The binder covers a mostly helical surface near the N terminus of a bacterial Death-on-curing protein, along with the loop leading into it. It is a nanobody (VHH), and it meets this surface with all three CDRs and part of its framework. Every structure and outcome here is computed, and none has been measured in an assay.

Target sequence: MNFPDKFDVIAVHAQLIAVTGGSQGLRDEGTLESALAAPLNRLYYEQASLIICAATYAFHLTQAHAFIDGNKRIAAAITETFLETNGAQLDMSNEEIVTLFLDIAAGRMSRDDIEILFLQKVFLKDE

Starting nanobody: EVQLVESGGGLVQAGGSLRLSCVASGITISDNLMAWYRQPPGNERDWVATISKDTPAYADSVKGRFTVSRDNAKNTLYLQMNSLEPEDTATYYCWDFKYRIWGQGTLVTVSS

Residues are numbered sequentially along each chain, without an antibody scheme. The target presents F3 and D5 in the loop, then a helix carrying K6, F7, D8, I10, A11, V12, A14 and Q15, with Q24 in a later loop. Each mutant is built on the working design, the best so far, and compared with it. All substitutions are in the nanobody.

The first mutant combines I51L in CDR2 with W95M in CDR3. I51 only grazes the target's Q15, while W95 lies against its D8 and A11. Computed binding goes down sharply, and no reliable complex emerges. Losing the broad indole ring is a plausible cause, but the two substitutions cannot be separated here.

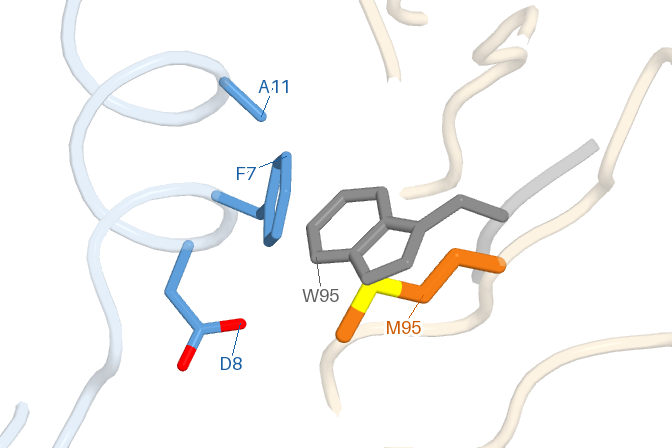
W95M near the target's F7, D8 and A11, with the old side chain in gray, the new one in orange and target residues in blue. In every panel, a dashed line is a polar contact in that particular model; the text goes by what most predictions agree on, which may be fewer bonds.

R100Q changes a CDR3 arginine that hydrogen bonds to the backbone of the target's F3 and rests against D8, forming a salt bridge with it. The substitution is predicted to destabilize the complex. Glutamine keeps a hydrogen bond to D8, but the charge pairing and the link to F3 are gone, which probably accounts for the loss.

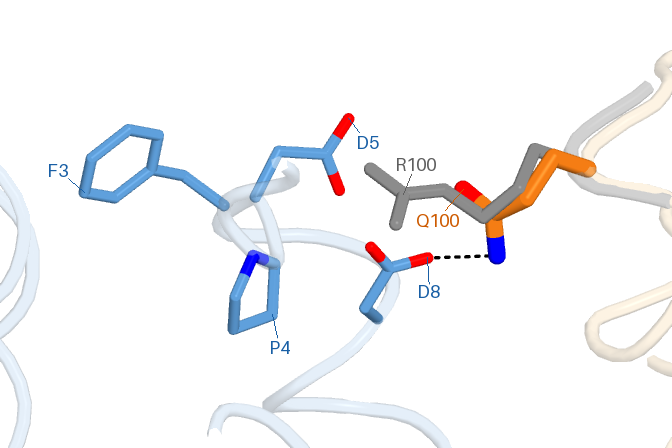
R100Q beside the target's F3, P4, D5 and D8.

Next come L33V in CDR1 and S52G in CDR2. L33 sits against the target's A11, V12 and Q15, and S52 also meets Q15. Computed binding falls steeply, leaving the nanobody without a convincing placement. Both side chains shrink, so the pair may leave this part of the helix poorly covered.

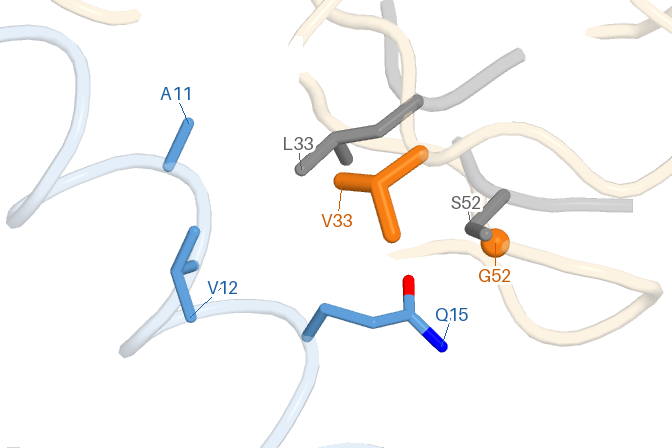
L33V and S52G with the target's A11, V12 and Q15.

R100K puts a different positive residue in place of the arginine that links the target's F3 and D8. It is predicted to destabilize the complex severely. Lysine still lies against D8 and forms the salt bridge, but misses the F3 backbone. Charge alone therefore seems insufficient, although the contacts do not explain why lysine fares worse than glutamine.

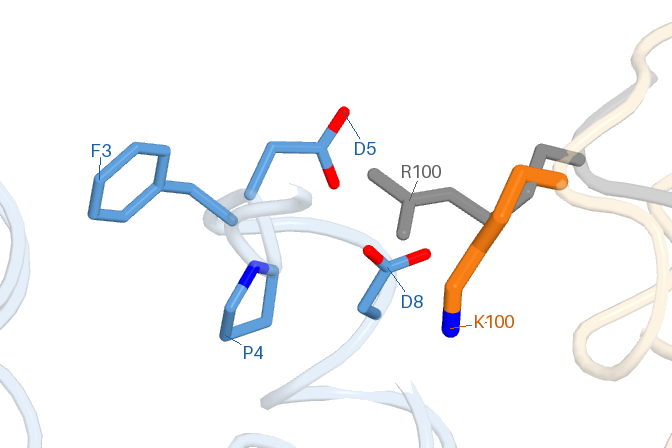
R100K near the target's F3, P4, D5 and D8.

R100Y replaces the same arginine, with its bonds to F3 and D8, by an aromatic residue. Computed binding drops a long way, and no dependable pose is found. A rigid, neutral ring presumably cannot reproduce the way a guanidinium group engages both a carboxylate and a backbone carbonyl.

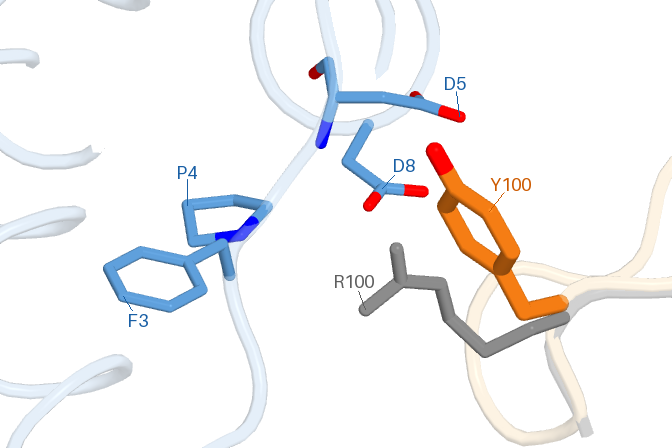
R100Y, laid onto the earlier design's pose, with the target's F3, P4, D5 and D8.

W95F alone exchanges the tryptophan over the target's D8 and A11 for a smaller aromatic. The predicted destabilization is large, and the binding mode becomes uncertain. Aromatic character is apparently not enough. Alanine leaves room on a helix surface, and the full indole may be needed to fill it.

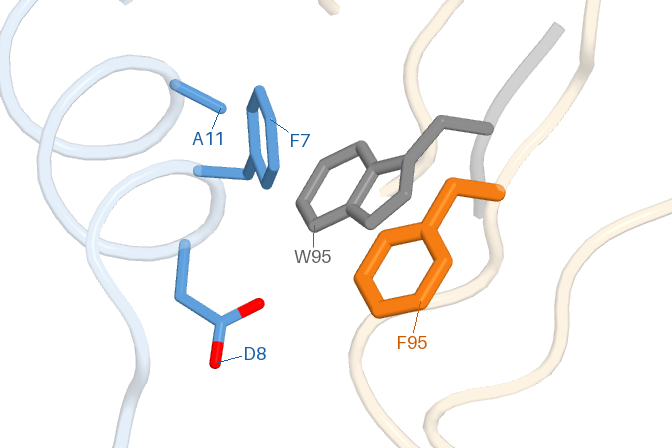
W95F with the target's F7, D8 and A11.

I51H is then paired with R100Y, altering the marginal contact with the target's Q15 and the arginine's bonds to F3 and D8. Computed binding goes far down, with no credible arrangement of the chains. R100Y does this by itself, so we learn little about histidine, except that it offers no rescue.

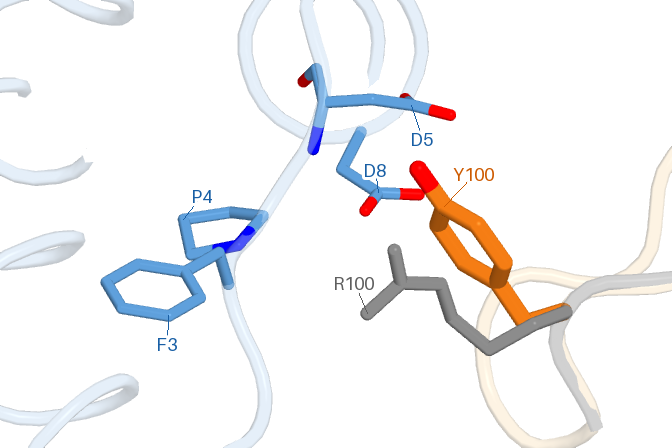
R100Y from this pair, overlaid on the earlier design's pose beside the target's F3, P4, D5 and D8.

The following mutant carries T55V in CDR2 and F97L in CDR3. T55 makes a backbone hydrogen bond with the target's Q15, and F97 leans on D8 and V12. Together they are predicted to stabilize the complex, and this becomes the working design. V55 retains the backbone bond, which needs no threonine hydroxyl. L97 keeps D8 but gives up V12, and W95 now also reaches the target's F7. The smaller leucine may let CDR3 settle differently, though this mutant alone cannot assign the credit.

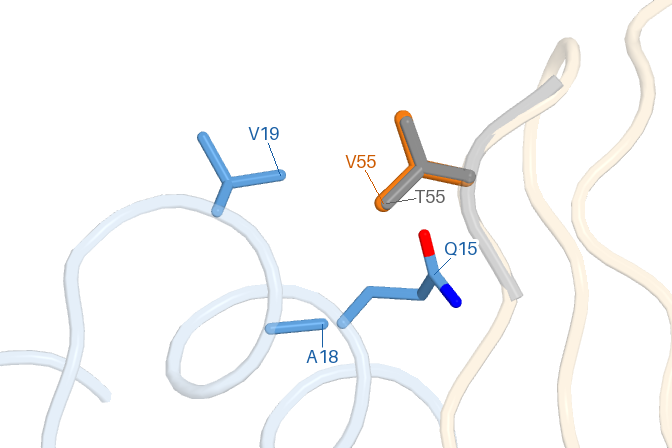
T55V alongside the target's Q15, A18 and V19.

L33P and T50V act on the same stretch of helix, where L33 covers the target's A11, V12 and Q15, and T50 in CDR2 touches Q15 and makes a backbone hydrogen bond with it. The pair is predicted to weaken the complex greatly, and no trustworthy pose remains. Proline shortens the side chain and constrains the backbone, while valine removes a hydroxyl near Q15. Either could be responsible.

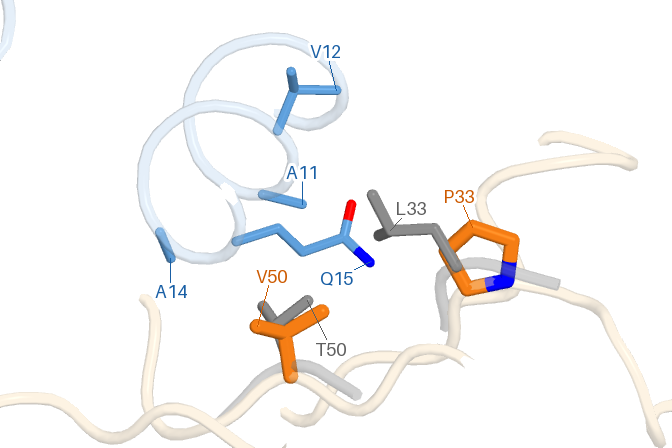
T50V and L33P with the target's A11, V12, A14 and Q15.

Y58I comes with L97F, a return to the starting residue. Y58 in CDR2 just brushes the target's Q24, and L97 rests on D8. Computed binding goes down. I58 has no persistent contact, while F97 regains V12 alongside D8, so touching more of the target is no guarantee of a gain. The result fits a preference for leucine at 97, but Y58I could equally be the cause.

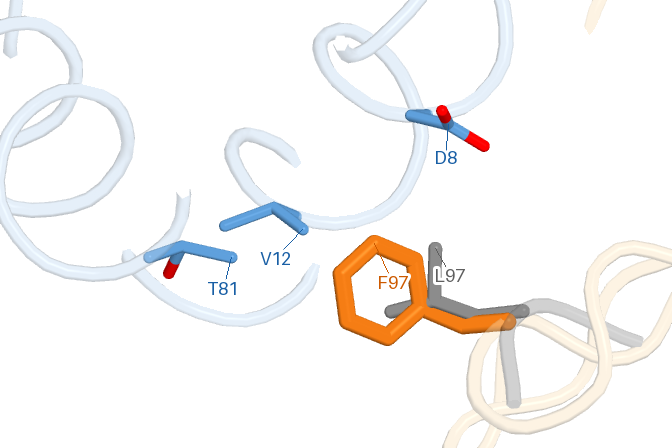
L97F near the target's D8, V12 and T81.

S52R lengthens the small CDR2 side chain that sits against the target's Q15. Computed binding goes up, and the arginine joins V55 and L97 in the working design. R52 still contacts Q15, with no new salt bridge or hydrogen bond. Its longer chain may cover the glutamine better, or its charge may suit this acidic target, but the contacts do not settle the matter.

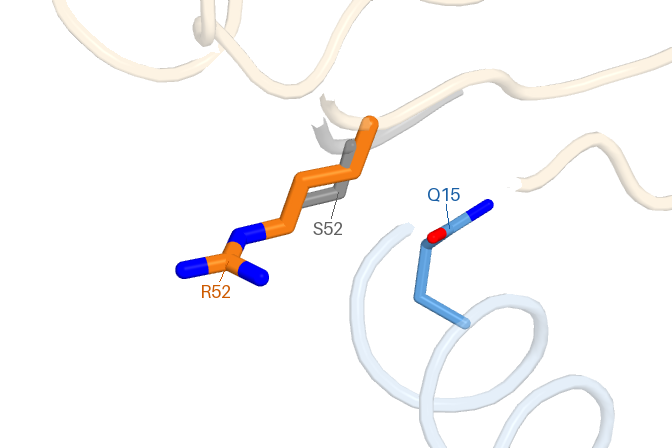
S52R next to the target's Q15.

L33G removes the side chain that spans the target's A11, V12 and Q15. This is predicted to destabilize the complex heavily, and the nanobody has no well-defined position. With only one substitution, the loss belongs to position 33. Leucine probably supplies needed nonpolar cover, and glycine may also loosen CDR1.

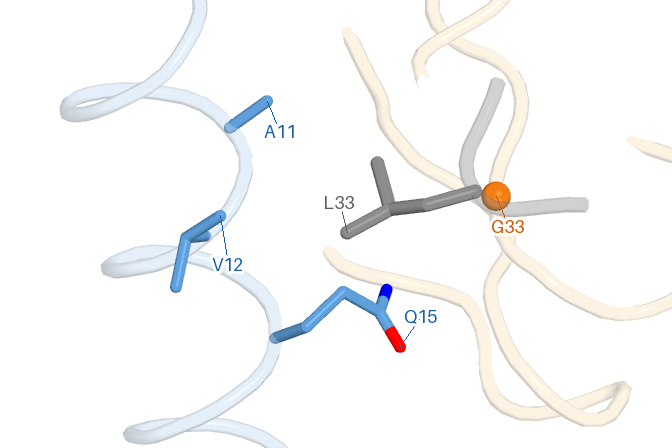
L33G, placed on the earlier design's pose, with the target's A11, V12 and Q15.

Y58W and L97I change the tyrosine skimming the target's Q24 and the leucine against D8. There is a large fall in computed binding. W58 still only skims Q24, and I97 makes no more than glancing contact with D8 and V12. Isoleucine branches closer to the backbone and may fit less snugly, though the bulkier tryptophan could contribute too.

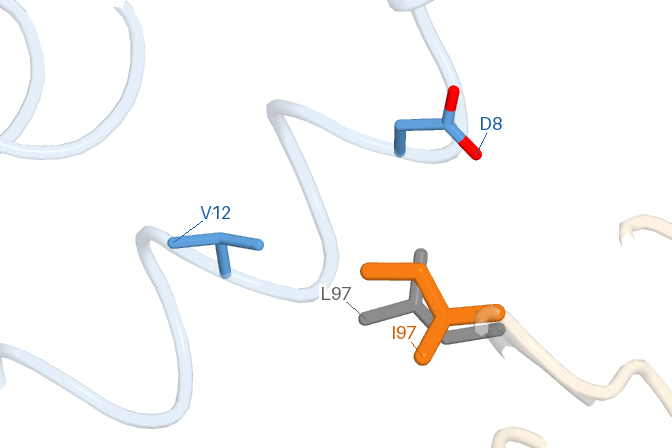
L97I beside the target's D8 and V12.

I51T makes a polar residue of the isoleucine at the fringe of the target's Q15. The complex is predicted to be less stable. Threonine touches Q15 just as lightly, so the interface offers no explanation. This position usually points into the nanobody's core, and isoleucine may help support CDR2.

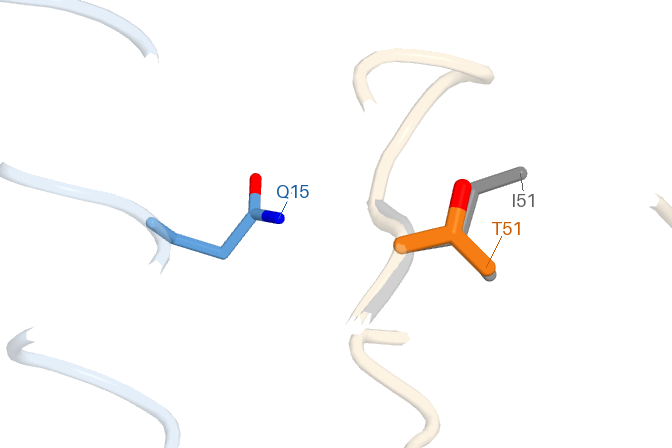
I51T near the target's Q15.

R52Y and A57F introduce rings into CDR2, where R52 meets the target's Q15 and A57 fits against A14. Computed binding declines steeply, with no reliable docking of the nanobody. An alanine facing an alanine suggests a close approach that phenylalanine would crowd, but losing the arginine may matter as well.

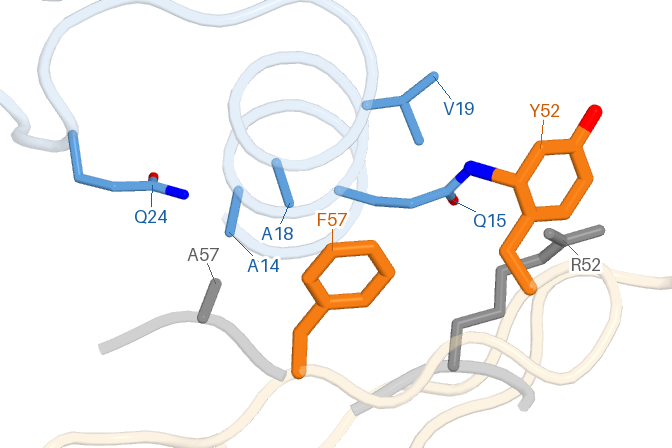
A57F and R52Y among the target's A14, Q15, A18, V19 and Q24.

R100V replaces an arginine that, in the current working design, forms salt bridges with the target's D5 as well as D8 and still bonds to the F3 backbone. Strong destabilization is predicted, and the pose is left in doubt. Valine's short, nonpolar side chain can make none of these bonds, the likely reason for the loss.

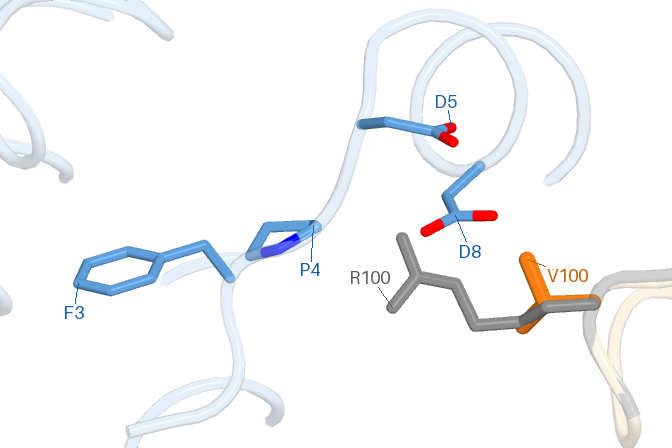
R100V, superimposed on the earlier design's pose, with the target's F3, P4, D5 and D8.

L33N and L97T swap two leucines for polar residues, the first over the target's A11, V12 and Q15 and the second against D8. Computed binding goes down markedly, and no convincing complex forms. Asparagine is probably a poor partner for alanine and valine, and threonine has less reach than leucine, but their shares are unknown.

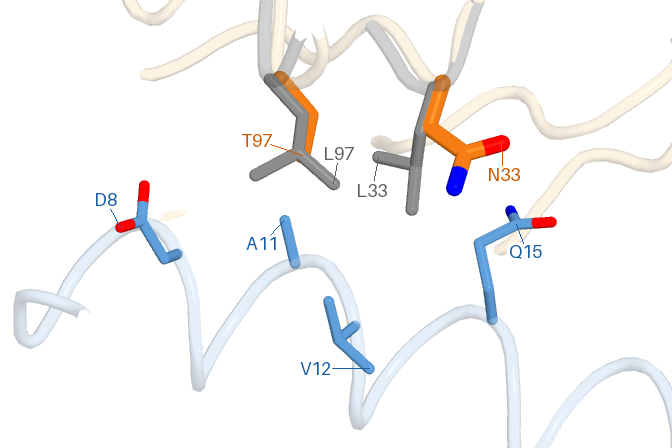
L33N and L97T, laid onto the earlier design's pose, with the target's D8, A11, V12 and Q15.

T50D and L97D add negative charges. T50 at this point lies against the target's A11 and Q15 and hydrogen bonds to Q15, while L97 rests on D8. The pair is predicted to destabilize the complex badly, with no dependable binding mode. D97 would face another aspartate and D50 would be partly buried against A11, so repulsion and the cost of shedding water are both plausible causes.

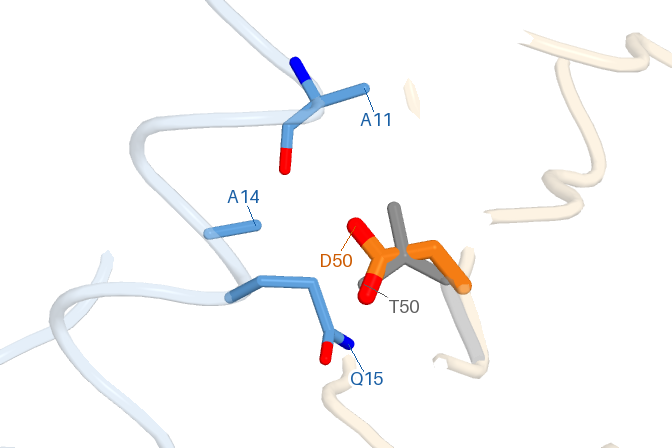
T50D, shown on the earlier design's pose, with the target's A11, A14 and Q15.

The best design overall carries S52R, T55V and F97L. Its computed binding is above that of the starting nanobody, and its interface is predicted with confidence.

Final nanobody: EVQLVESGGGLVQAGGSLRLSCVASGITISDNLMAWYRQPPGNERDWVATIRKDVPAYADSVKGRFTVSRDNAKNTLYLQMNSLEPEDTATYYCWDLKYRIWGQGTLVTVSS

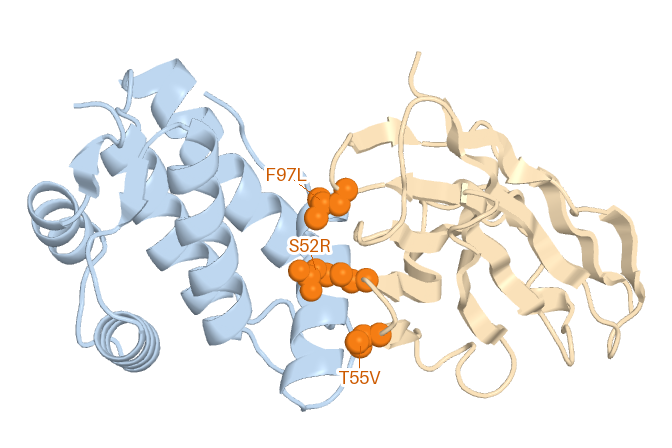
The whole final complex, with the target in pale blue, the binder in pale orange and side chains that differ from the start as orange spheres.

For this target, the predictions favor close nonpolar cover along the helix and an arginine at its acidic N-terminal end. The clearest preferences in the binder are R100, reaching the target's F3 backbone, D5 and D8; W95, whose large ring lies over F7, D8 and A11; and L33, spanning A11, V12 and Q15. Around the target's Q15, they favor arginine over serine at binder position 52 and isoleucine over threonine at 51. V55 and L97 are supported as a pair, while keeping T50, A57 and Y58 rests only on combined substitutions.

The binder's framework completes the interface, with Y37, R45 and W102 around the target's F7 and W47 against I10, A14 and Q24. Its E44 pairs with the target's K6, despite lying near the like charges of E29 and E33. None of these binder positions is varied, so their preferences remain open.

The predictions argue against shrinking the binder's L33 or W95 and against replacing R100, even with lysine. More tentatively, they discourage acidic side chains facing the target's D8 or A11 and bulky rings opposite A14.